# A minibinder for the tail of an Rrf2 regulator

An isoleucine ends the chain of the target, an Rrf2 family transcriptional regulator from a Spirochaetaceae bacterium, placing a branched hydrocarbon side chain at the tip of its tail.

Target sequence: MFSVSAKGVYGLTAMVELAHRWQQGSTQIKAIAKPHSIPQHYLEQILVTLKKAGLVESFRGAHGGYALAKNPSQISVLEILQNLEGKLEVTPDTACADTLSFFWDDMSAMLHEKLEMSLDHMALEQARHGQQLTYSI

Starting 94-residue minibinder: GLVDVDIDKAIKAVKEMKKEGDLEAILIPLGRDKDGNRLFKFLAYNKKSEKGFYNAILTQDDAKELLSEVFGISDKEVDKLAEEYDKRVEEENQ

Modelled complex:
Amino acid sequence: MFSVSAKGVYGLTAMVELAHRWQQGSTQIKAIAKPHSIPQHYLEQILVTLKKAGLVESFRGAHGGYALAKNPSQISVLEILQNLEGKLEVTPDTACADTLSFFWDDMSAMLHEKLEMSLDHMALEQARHGQQLTYSI
Amino acid sequence: GLVDVDIDKAIKAVKEMKKEGDLEAILIPLGRDKDGNRLFKFLAYNKKSEKGFYNAILTQDDAKELLSEVFGISDKEVDKLAEEYDKRVEEENQ
């Protein structure tokens, strides 16, 4: 069943923060956690999962730091959520000979299409929809 | 540091992205650094371009140069954005 937990929300938020800092050096965990009120210990666990998935890299230092492992244009929201939440399905698996599959397949396709959004696009849209002042070009 | 952007390289990169078409971009004021320089976050996205995503932290002068050279946008627009930022910060401190 598709459900986004606090883990998924915090993880996607952290990835967007790292996307804003792409190619600007590593980011200390406090710089991710504090602005978004994410419990730092929980964020550490999330970042370990994302590192194991090859989505972030960690760097040594007094406090450590993180950066995206690749260009945010090459990372999808779907990929992030699947690594944090597991398989994302509209309906549970059944052995039913399903005459409504056209409806459920459409719902699944809409969900996956939305989730295929690249992380760089998500970062731009977050900034555009945020409370902060912006100038659109 | 924070604003160690080679503006000529930035202009070249964003011009290449614009040539690919359908460039979306925003400028976000960030306030001042410890030396008093006004800073802006520039973000650009081109879904069709292999260049993908560009971001940089720019001084006010560099933001003006980038917007003027790449997009033909008046320096006044950057000044207005900075003034609106200052107004919002002042209102939040009251």
């Amino acid at each position: 069943m598709f459900s986004v937990s606090a883990k998924g929300v915090y993880g996607l938020t952290a990835m967007v923060e790292l996307a804003h800092r792409w190619q600007q050096g590593s980011t200390q965990i406090k710089a991710i956690a504090k602005p978004h009120s994410i419990p730092q210990h929980y964020l550490e666990q999330i970042l370990v999962t994302l590192k194991k998935a090859g989505l972030v890299e960690s760097f040594r230092g007094a406090h450590g730091g993180y950066a995206l492992a690749k260009n945010p244009s090459q990372i999808s929201v779907l990929e992030i959520l699947q690594n944090l939440e597991g398989k994302l399905e509209v309906t549970p698996d059944t052995a039913c000979a399903d005459t409504l599959s056209f409806f459920w397949d459409d719902m699944s396709a809409m969900l996956h299409e939305k989730l295929e959004m690249s992380l760089d696009h998500m970062a731009l849209e977050q900034a555009r929809h945020g409370q902060q002042l912006t100038y659109s070009i | 540091g924070l604003v160690d952007v080679d503006i000529d390289k930035a202009i070249k990169a964003v011009k290449e992205m614009k040539k690919e078409g359908d460039l979306e971009a925003i400028l976000i004021p960030l306030g001042r650094d410890k030396d008093g320089n006004r800073l802006f976050k520039f973000l650009a996205y081109n879904k069709k371009s292999e260049k993908g995503f560009y971001n940089a932290i720019l001084t006010q002068d560099d933001a003006k140069e980038l917007l003027s050279e790449v997009f033909g946008i008046s320096d006044k627009e950057v000044d207005k954005l900075a003034e609106e930022y200052d107004k919002r910060v002042e209102e939040e401190n009251q």

The binder's first strand pairs with the target's tail at Y135 and I137, while its other strands meet target helices around H20 and L124. Every structure and outcome here is computed by a structure prediction model, and binding has not been measured. Each mutant is made from, and compared with, the best design so far, called the incumbent.

## 1. L27E

L27E is predicted to be harmful and is dropped. Binder L27 makes a backbone hydrogen bond with target Y135, and the mutant cannot be placed reliably on the target. Glutamate could make the same bond, so its charge or weaker preference for strands may be responsible.

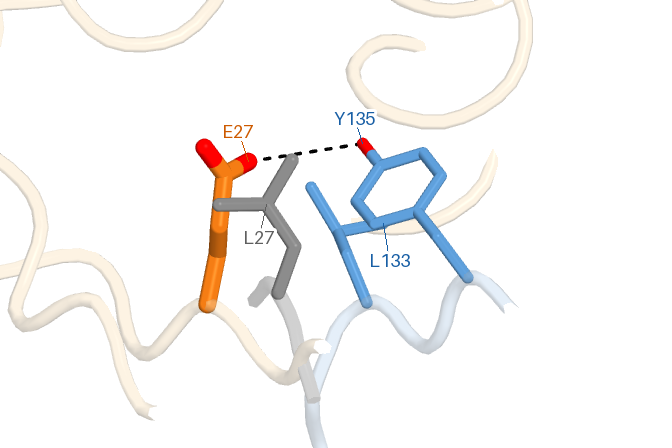
L27E near target L133 and Y135, with the old side chain gray, the new one orange and target residues blue. Only one of the repeated predictions is pictured each time, with dashes for its possible hydrogen bonds; only those that persist from model to model count as bonds in the text.

## 2. I73M

I73M gives a poorer predicted binder and is not kept. Binder I73 rests against target I137 from a loop. The mutant's position is uncertain, but flexible methionine may fit the tail's tip less snugly than branched isoleucine.

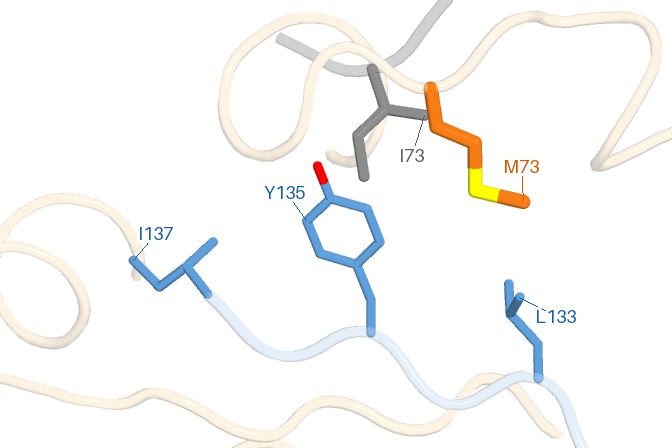
I73M with target L133, Y135 and I137.

## 3. Y45R

Y45R is computed to be highly favorable and gives a new incumbent. On the binder's second strand, tyrosine lies against target D120, H121 and L124. Arginine preserves these contacts and adds a salt bridge to D120, while binder F53 gains target W22. Arginine probably suits this spot because its hydrocarbon stem covers the helix while its tip complements the acid.

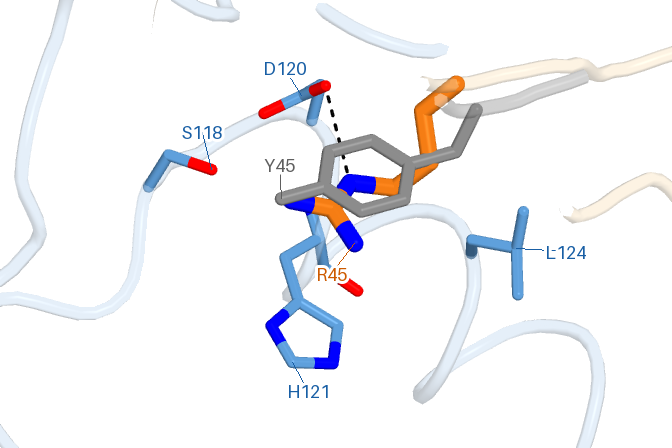
Y45R with target D120, H121 and L124.

## 4. I28Y, K51F, L81Q

Together, I28Y, K51F and L81Q are computed to be unfavorable, and none is kept. Binder Y28 trades target Q132 for A127, Q131 and T134, while loop position 51 remains peripheral. Binder Q81 holds target Y135 but loses L133. Reduced nonpolar cover for the tail may contribute, though no change is isolated.

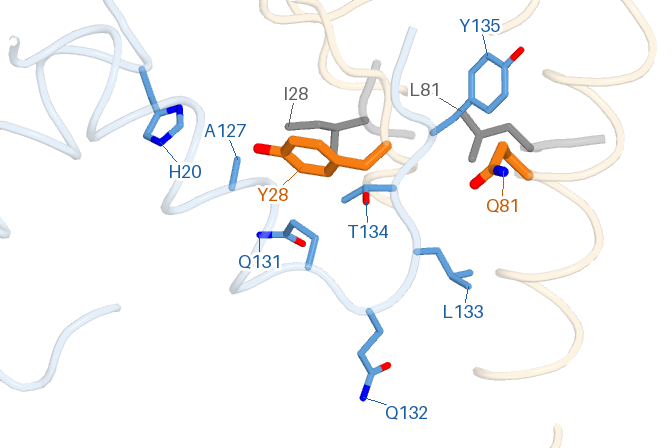
I28Y and L81Q with target A127 and Q131 through Y135.

## 5. E24K, L27F, R45I

With E24K, L27F and R45I, the design is far less likely to bind, by the model, and the incumbent stands. No dependable complex emerges. Binder K24 would remove an acid near target E125 but put positive charge near R128, and F27 enlarges a strand-pairing residue. Binder I45 cannot form the salt bridge to target D120, a plausible part of the loss.

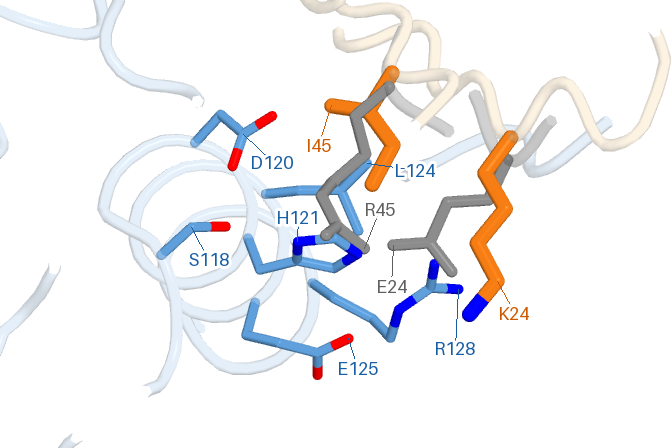
R45I and E24K with target D120, L124, E125 and R128.

## 6. A25D, P29L

The pair A25D and P29L is predicted to be very harmful and is discarded. Binder A25 touches target I137 and bonds to its backbone, while P29 meets target L133. The mutant's contacts are uncertain, but aspartate would bring charge beside a hydrophobic side chain and the target's terminal carboxylate.

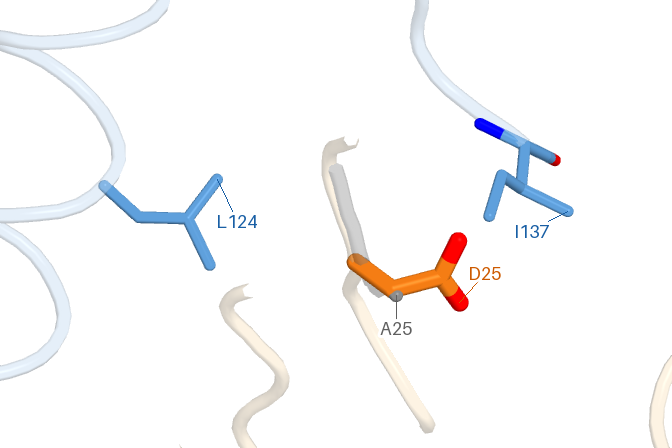
A25D with target L124 and I137.

## 7. E24F, I26H

E24F with I26H makes a far poorer predicted binder, leaving the incumbent in place. Both original residues contact target L124, and binder I26 also meets target A127 and S136. The model finds no convincing arrangement for the mutant. Polar histidine may suit this largely nonpolar patch badly, or phenylalanine may crowd it.

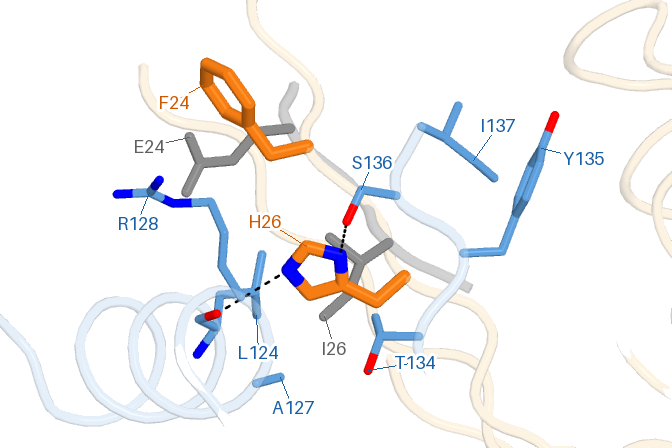
I26H and E24F with target L124, A127, R128 and S136.

## 8. A25K, N55R, R88Y

A25K, N55R and R88Y are jointly computed to be strongly unfavorable and are dropped. In the incumbent, N55 bonds to the target backbone at H20 and W22, and R88 does so at Q131. The mutant cannot be positioned reliably. Lysine at binder position 25, like aspartate earlier, may be too large and polar beside target I137, although neither is tested alone.

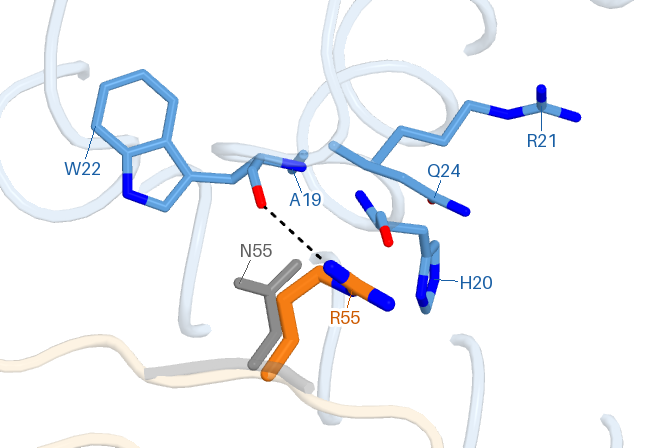
N55R with target H20, R21, W22 and Q24.

## 9. E16D, E50K, N55V

The combination E16D, E50K and N55V is predicted to be helpful, and all three enter the incumbent. Binder position 16 has no steady target contact before or after. In a binder loop, K50 adds a backbone hydrogen bond with target S73 to the one with Q74. Binder V55 gives up asparagine's bonds to target H20 and W22, and K41 also loses its bond to H20. These mixed contacts do not readily explain the gain.

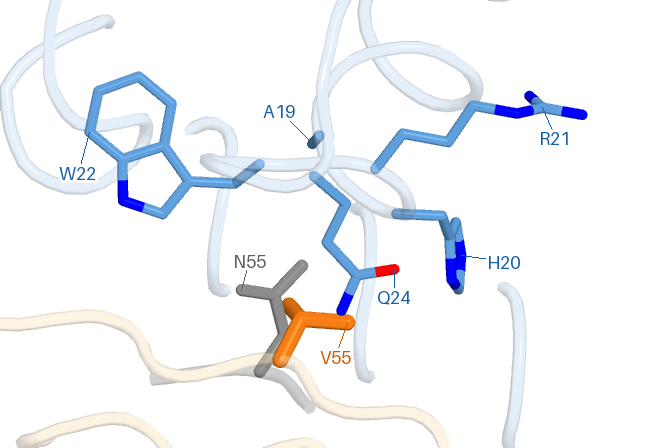
N55V with target A19, H20, W22 and Q24.

## 10. K51N

K51N is predicted to be harmless but no improvement, so lysine stays. Binder K51 only grazes target N71, whereas asparagine bonds to target Q74 and its neighbors gain backbone bonds to S73 and N71. Binder I26 loses target L124, perhaps offsetting these additions.

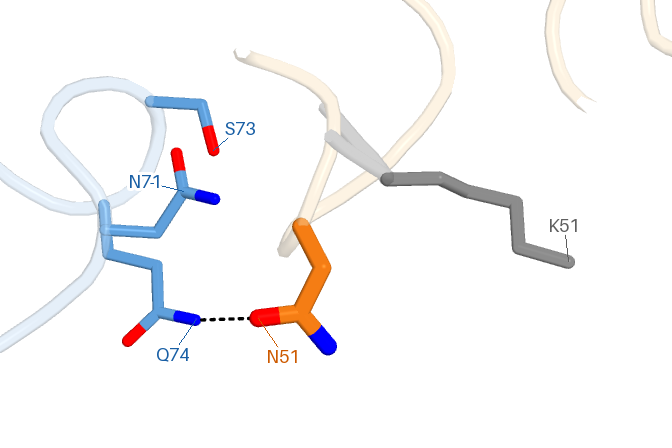
K51N with target N71, S73 and Q74.

## 11. L81N

L81N yields a poorer predicted binder and is rejected. From the binder's third helix, leucine spans target L133 and Y135, while asparagine reaches only Y135. Binder P29, F42 and R88 also lose contacts with the tail. The result echoes L81Q and suggests that this position needs nonpolar bulk.

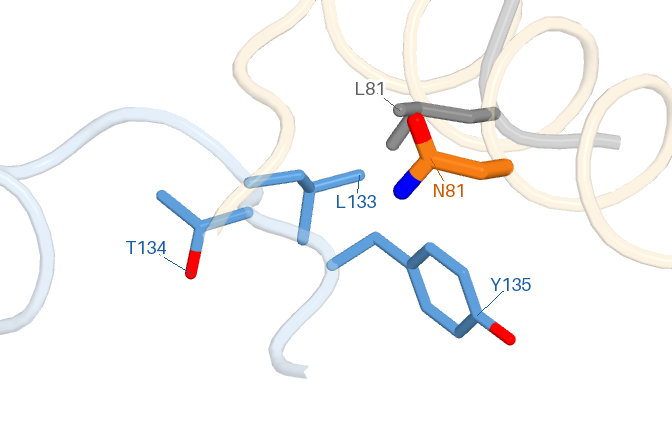
L81N with target L133, T134 and Y135.

## 12. E77Q

E77Q is computed to be neutral, and the incumbent is retained. Either side chain leans on target Y135 from the binder's third helix, so the negative charge appears dispensable here.

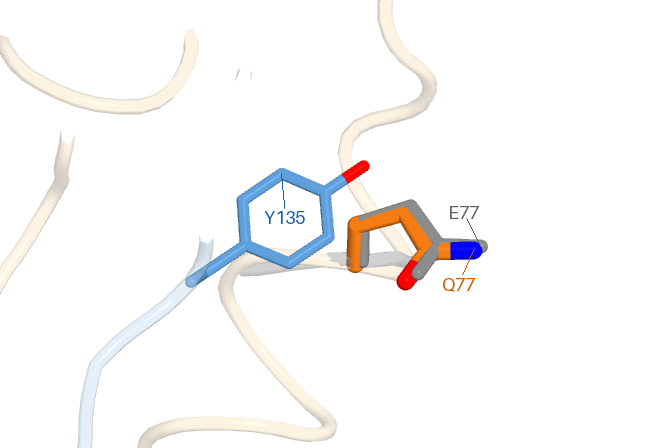
E77Q with target Y135.

## 13. F42Y, L43V, L67K

F42Y, L43V and L67K make binding far less likely, by the model, and are discarded. Binder V43 gains target L124, but Y42 loses steady contact and K67 shifts from target I137 to Y135. Binder I73 loses I137 too. Disruption of the hydrophobic pocket around the tail's tip is the likely cost.

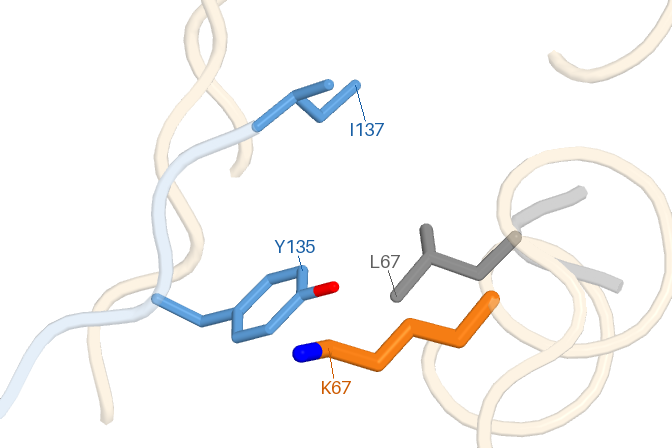
L67K with target Y135 and I137.

## 14. E24L, K41R, F53I

The set E24L, K41R and F53I is predicted to be very harmful and is not adopted. Binder L24 keeps target L124 but forfeits a salt bridge to R128. Binder R41 gains a bond to the backbone of target H20 while approaching the like charge of R21. On the binder's third strand, I53 gains target L124 but loses A19 and P72, which phenylalanine reaches. Any of the three could contribute.

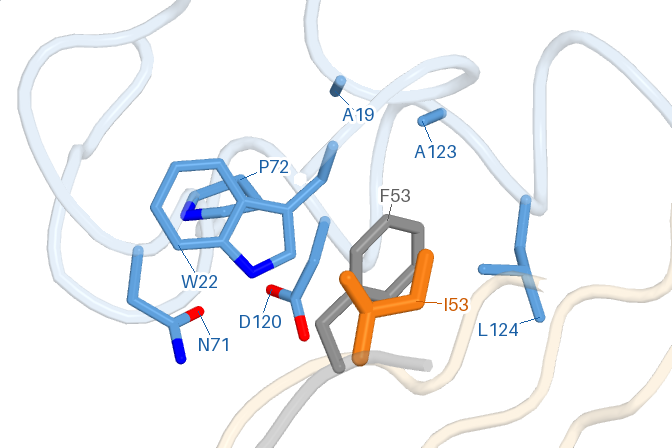
F53I with target A19, W22, P72, D120 and L124.

## 15. L2A, K50Y, L81F

L2A, K50Y and L81F produce a poorer predicted binder, so the incumbent stands. Binder A2 loses target Q24, and Y50 exchanges backbone bonds with target S73 and Q74 for contact with S118. Binder F81 adds target T134, while P29, E77 and R88 lose tail contacts. This mutant alone cannot apportion the loss.

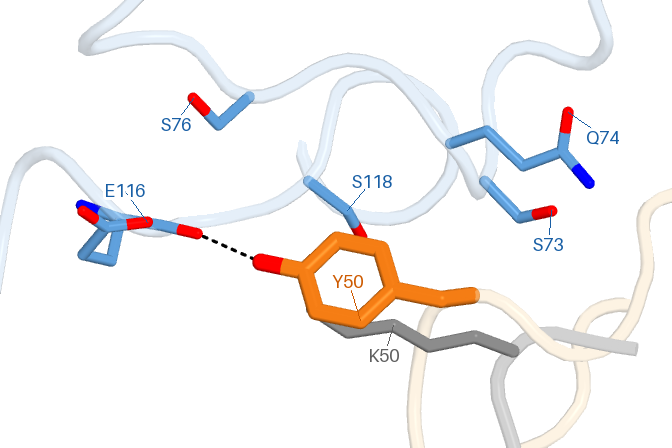
K50Y with target S73, Q74 and S118.

## 16. I28V, L81F

I28V with L81F is computed to be favorable, and both are carried forward. Binder V28 moves from target Q132 to A127 and Q131, and F81 again spans target L133, T134 and Y135. Binder I26, K41 and L43 gain contacts with target A127, H20 and L124, respectively. The smaller valine may let the sheet settle closer. Since both mutants carry F81, the preceding loss probably involves its companion changes.

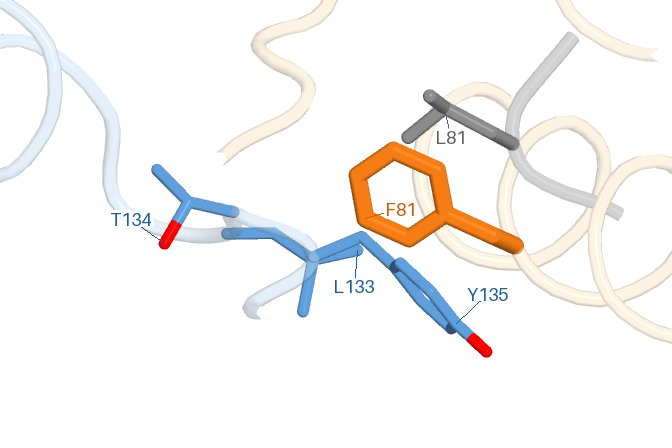
L81F with target L133, T134 and Y135.

## 17. L67V, E77L

L67V and E77L are predicted to be harmful together and are dropped. On the binder's second helix, L67 contacts target Y135 and I137, whereas the shorter valine merely brushes I137. Binder L77 touches target Y135 without glutamate's hydrogen bond, and I73 loses I137. A looser pocket, the missing bond or both may be responsible.

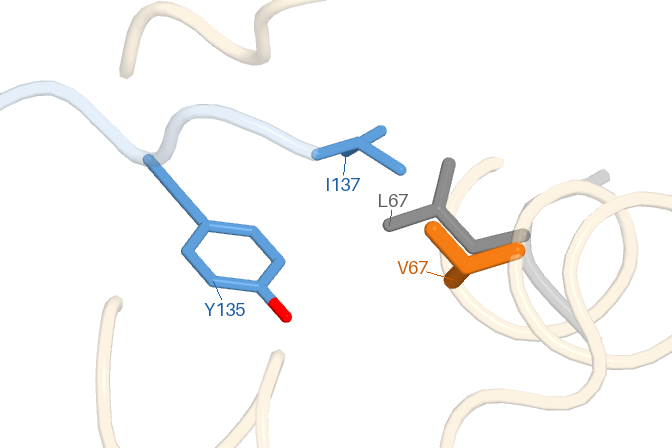
L67V with target Y135 and I137.

## 18. V28I, R45Y

The reversions V28I and R45Y give a far poorer predicted binder and are not kept. Binder I28 returns to target Q132, and Y45 bonds to target H121 but lacks the salt bridge to D120. Binder E24 and L43 lose target L124. The large effect of Y45R alone suggests that losing arginine explains much of this.

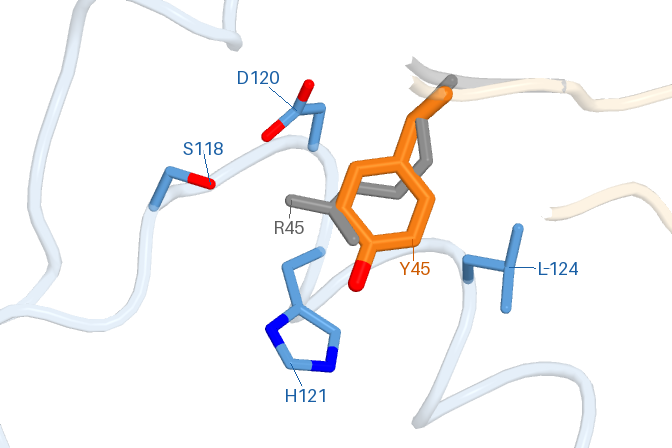
R45Y with target D120, H121 and L124.

## 19. F53L, I73V, E84R

F53L, I73V and E84R are computed to be strongly unfavorable and are rejected. Binder L53 gains target A19 but loses W22 and P72, and V73 no longer reaches target I137. Binder R84 still touches target L133. Trimming two hydrophobic contacts is a plausible cause, although the charge reversal cannot be excluded.

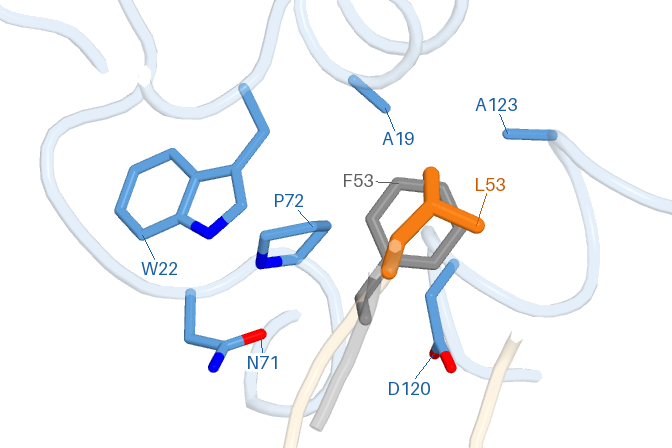
F53L with target A19, W22, P72 and D120.

## What the target wants

The best design is mutant 16, which carries E16D, I28V, Y45R, E50K, N55V and L81F. It is a far better predicted binder than the start, and its interface is modelled with confidence.

Final sequence: GLVDVDIDKAIKAVKDMKKEGDLEAILVPLGRDKDGNRLFKFLARNKKSKKGFYVAILTQDDAKELLSEVFGISDKEVDKFAEEYDKRVEEENQ

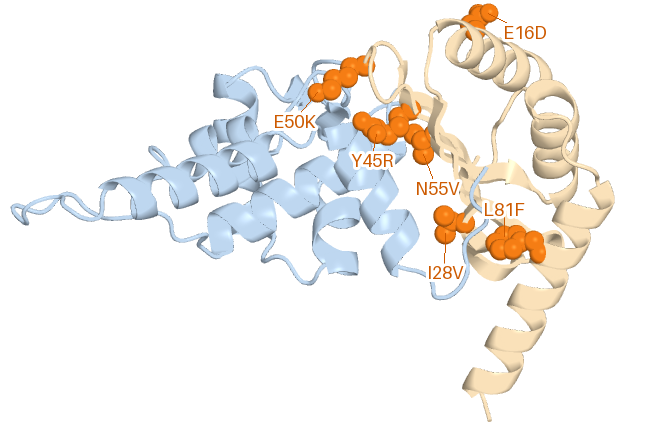
The final complex, with the target pale blue, the binder pale orange and side chains that differ from the start as orange spheres.

The predictions favor a binder strand that pairs with the target's tail through A25 and L27, surrounded by hydrophobic side chains. Small A25 joins binder F42, L67, F71 and I73 around target I137, while leucine or phenylalanine at binder position 81 covers target L133 and Y135.

Against the target's last helix, the clearest preference is for binder R45 opposite target D120. Nonpolar binder I26, V28 and L43 cover target L124 and A127. Aromatic binder F53 against target W22 and P72, and acidic binder E24 beside target R128, also appear worth keeping, although that evidence comes from combined changes.

The predictions argue against new charges in the pairing strand, polar residues at binder position 81, and shorter, more flexible or more polar side chains around target I137. Extra hydrogen bonds at the rim need not improve predicted binding.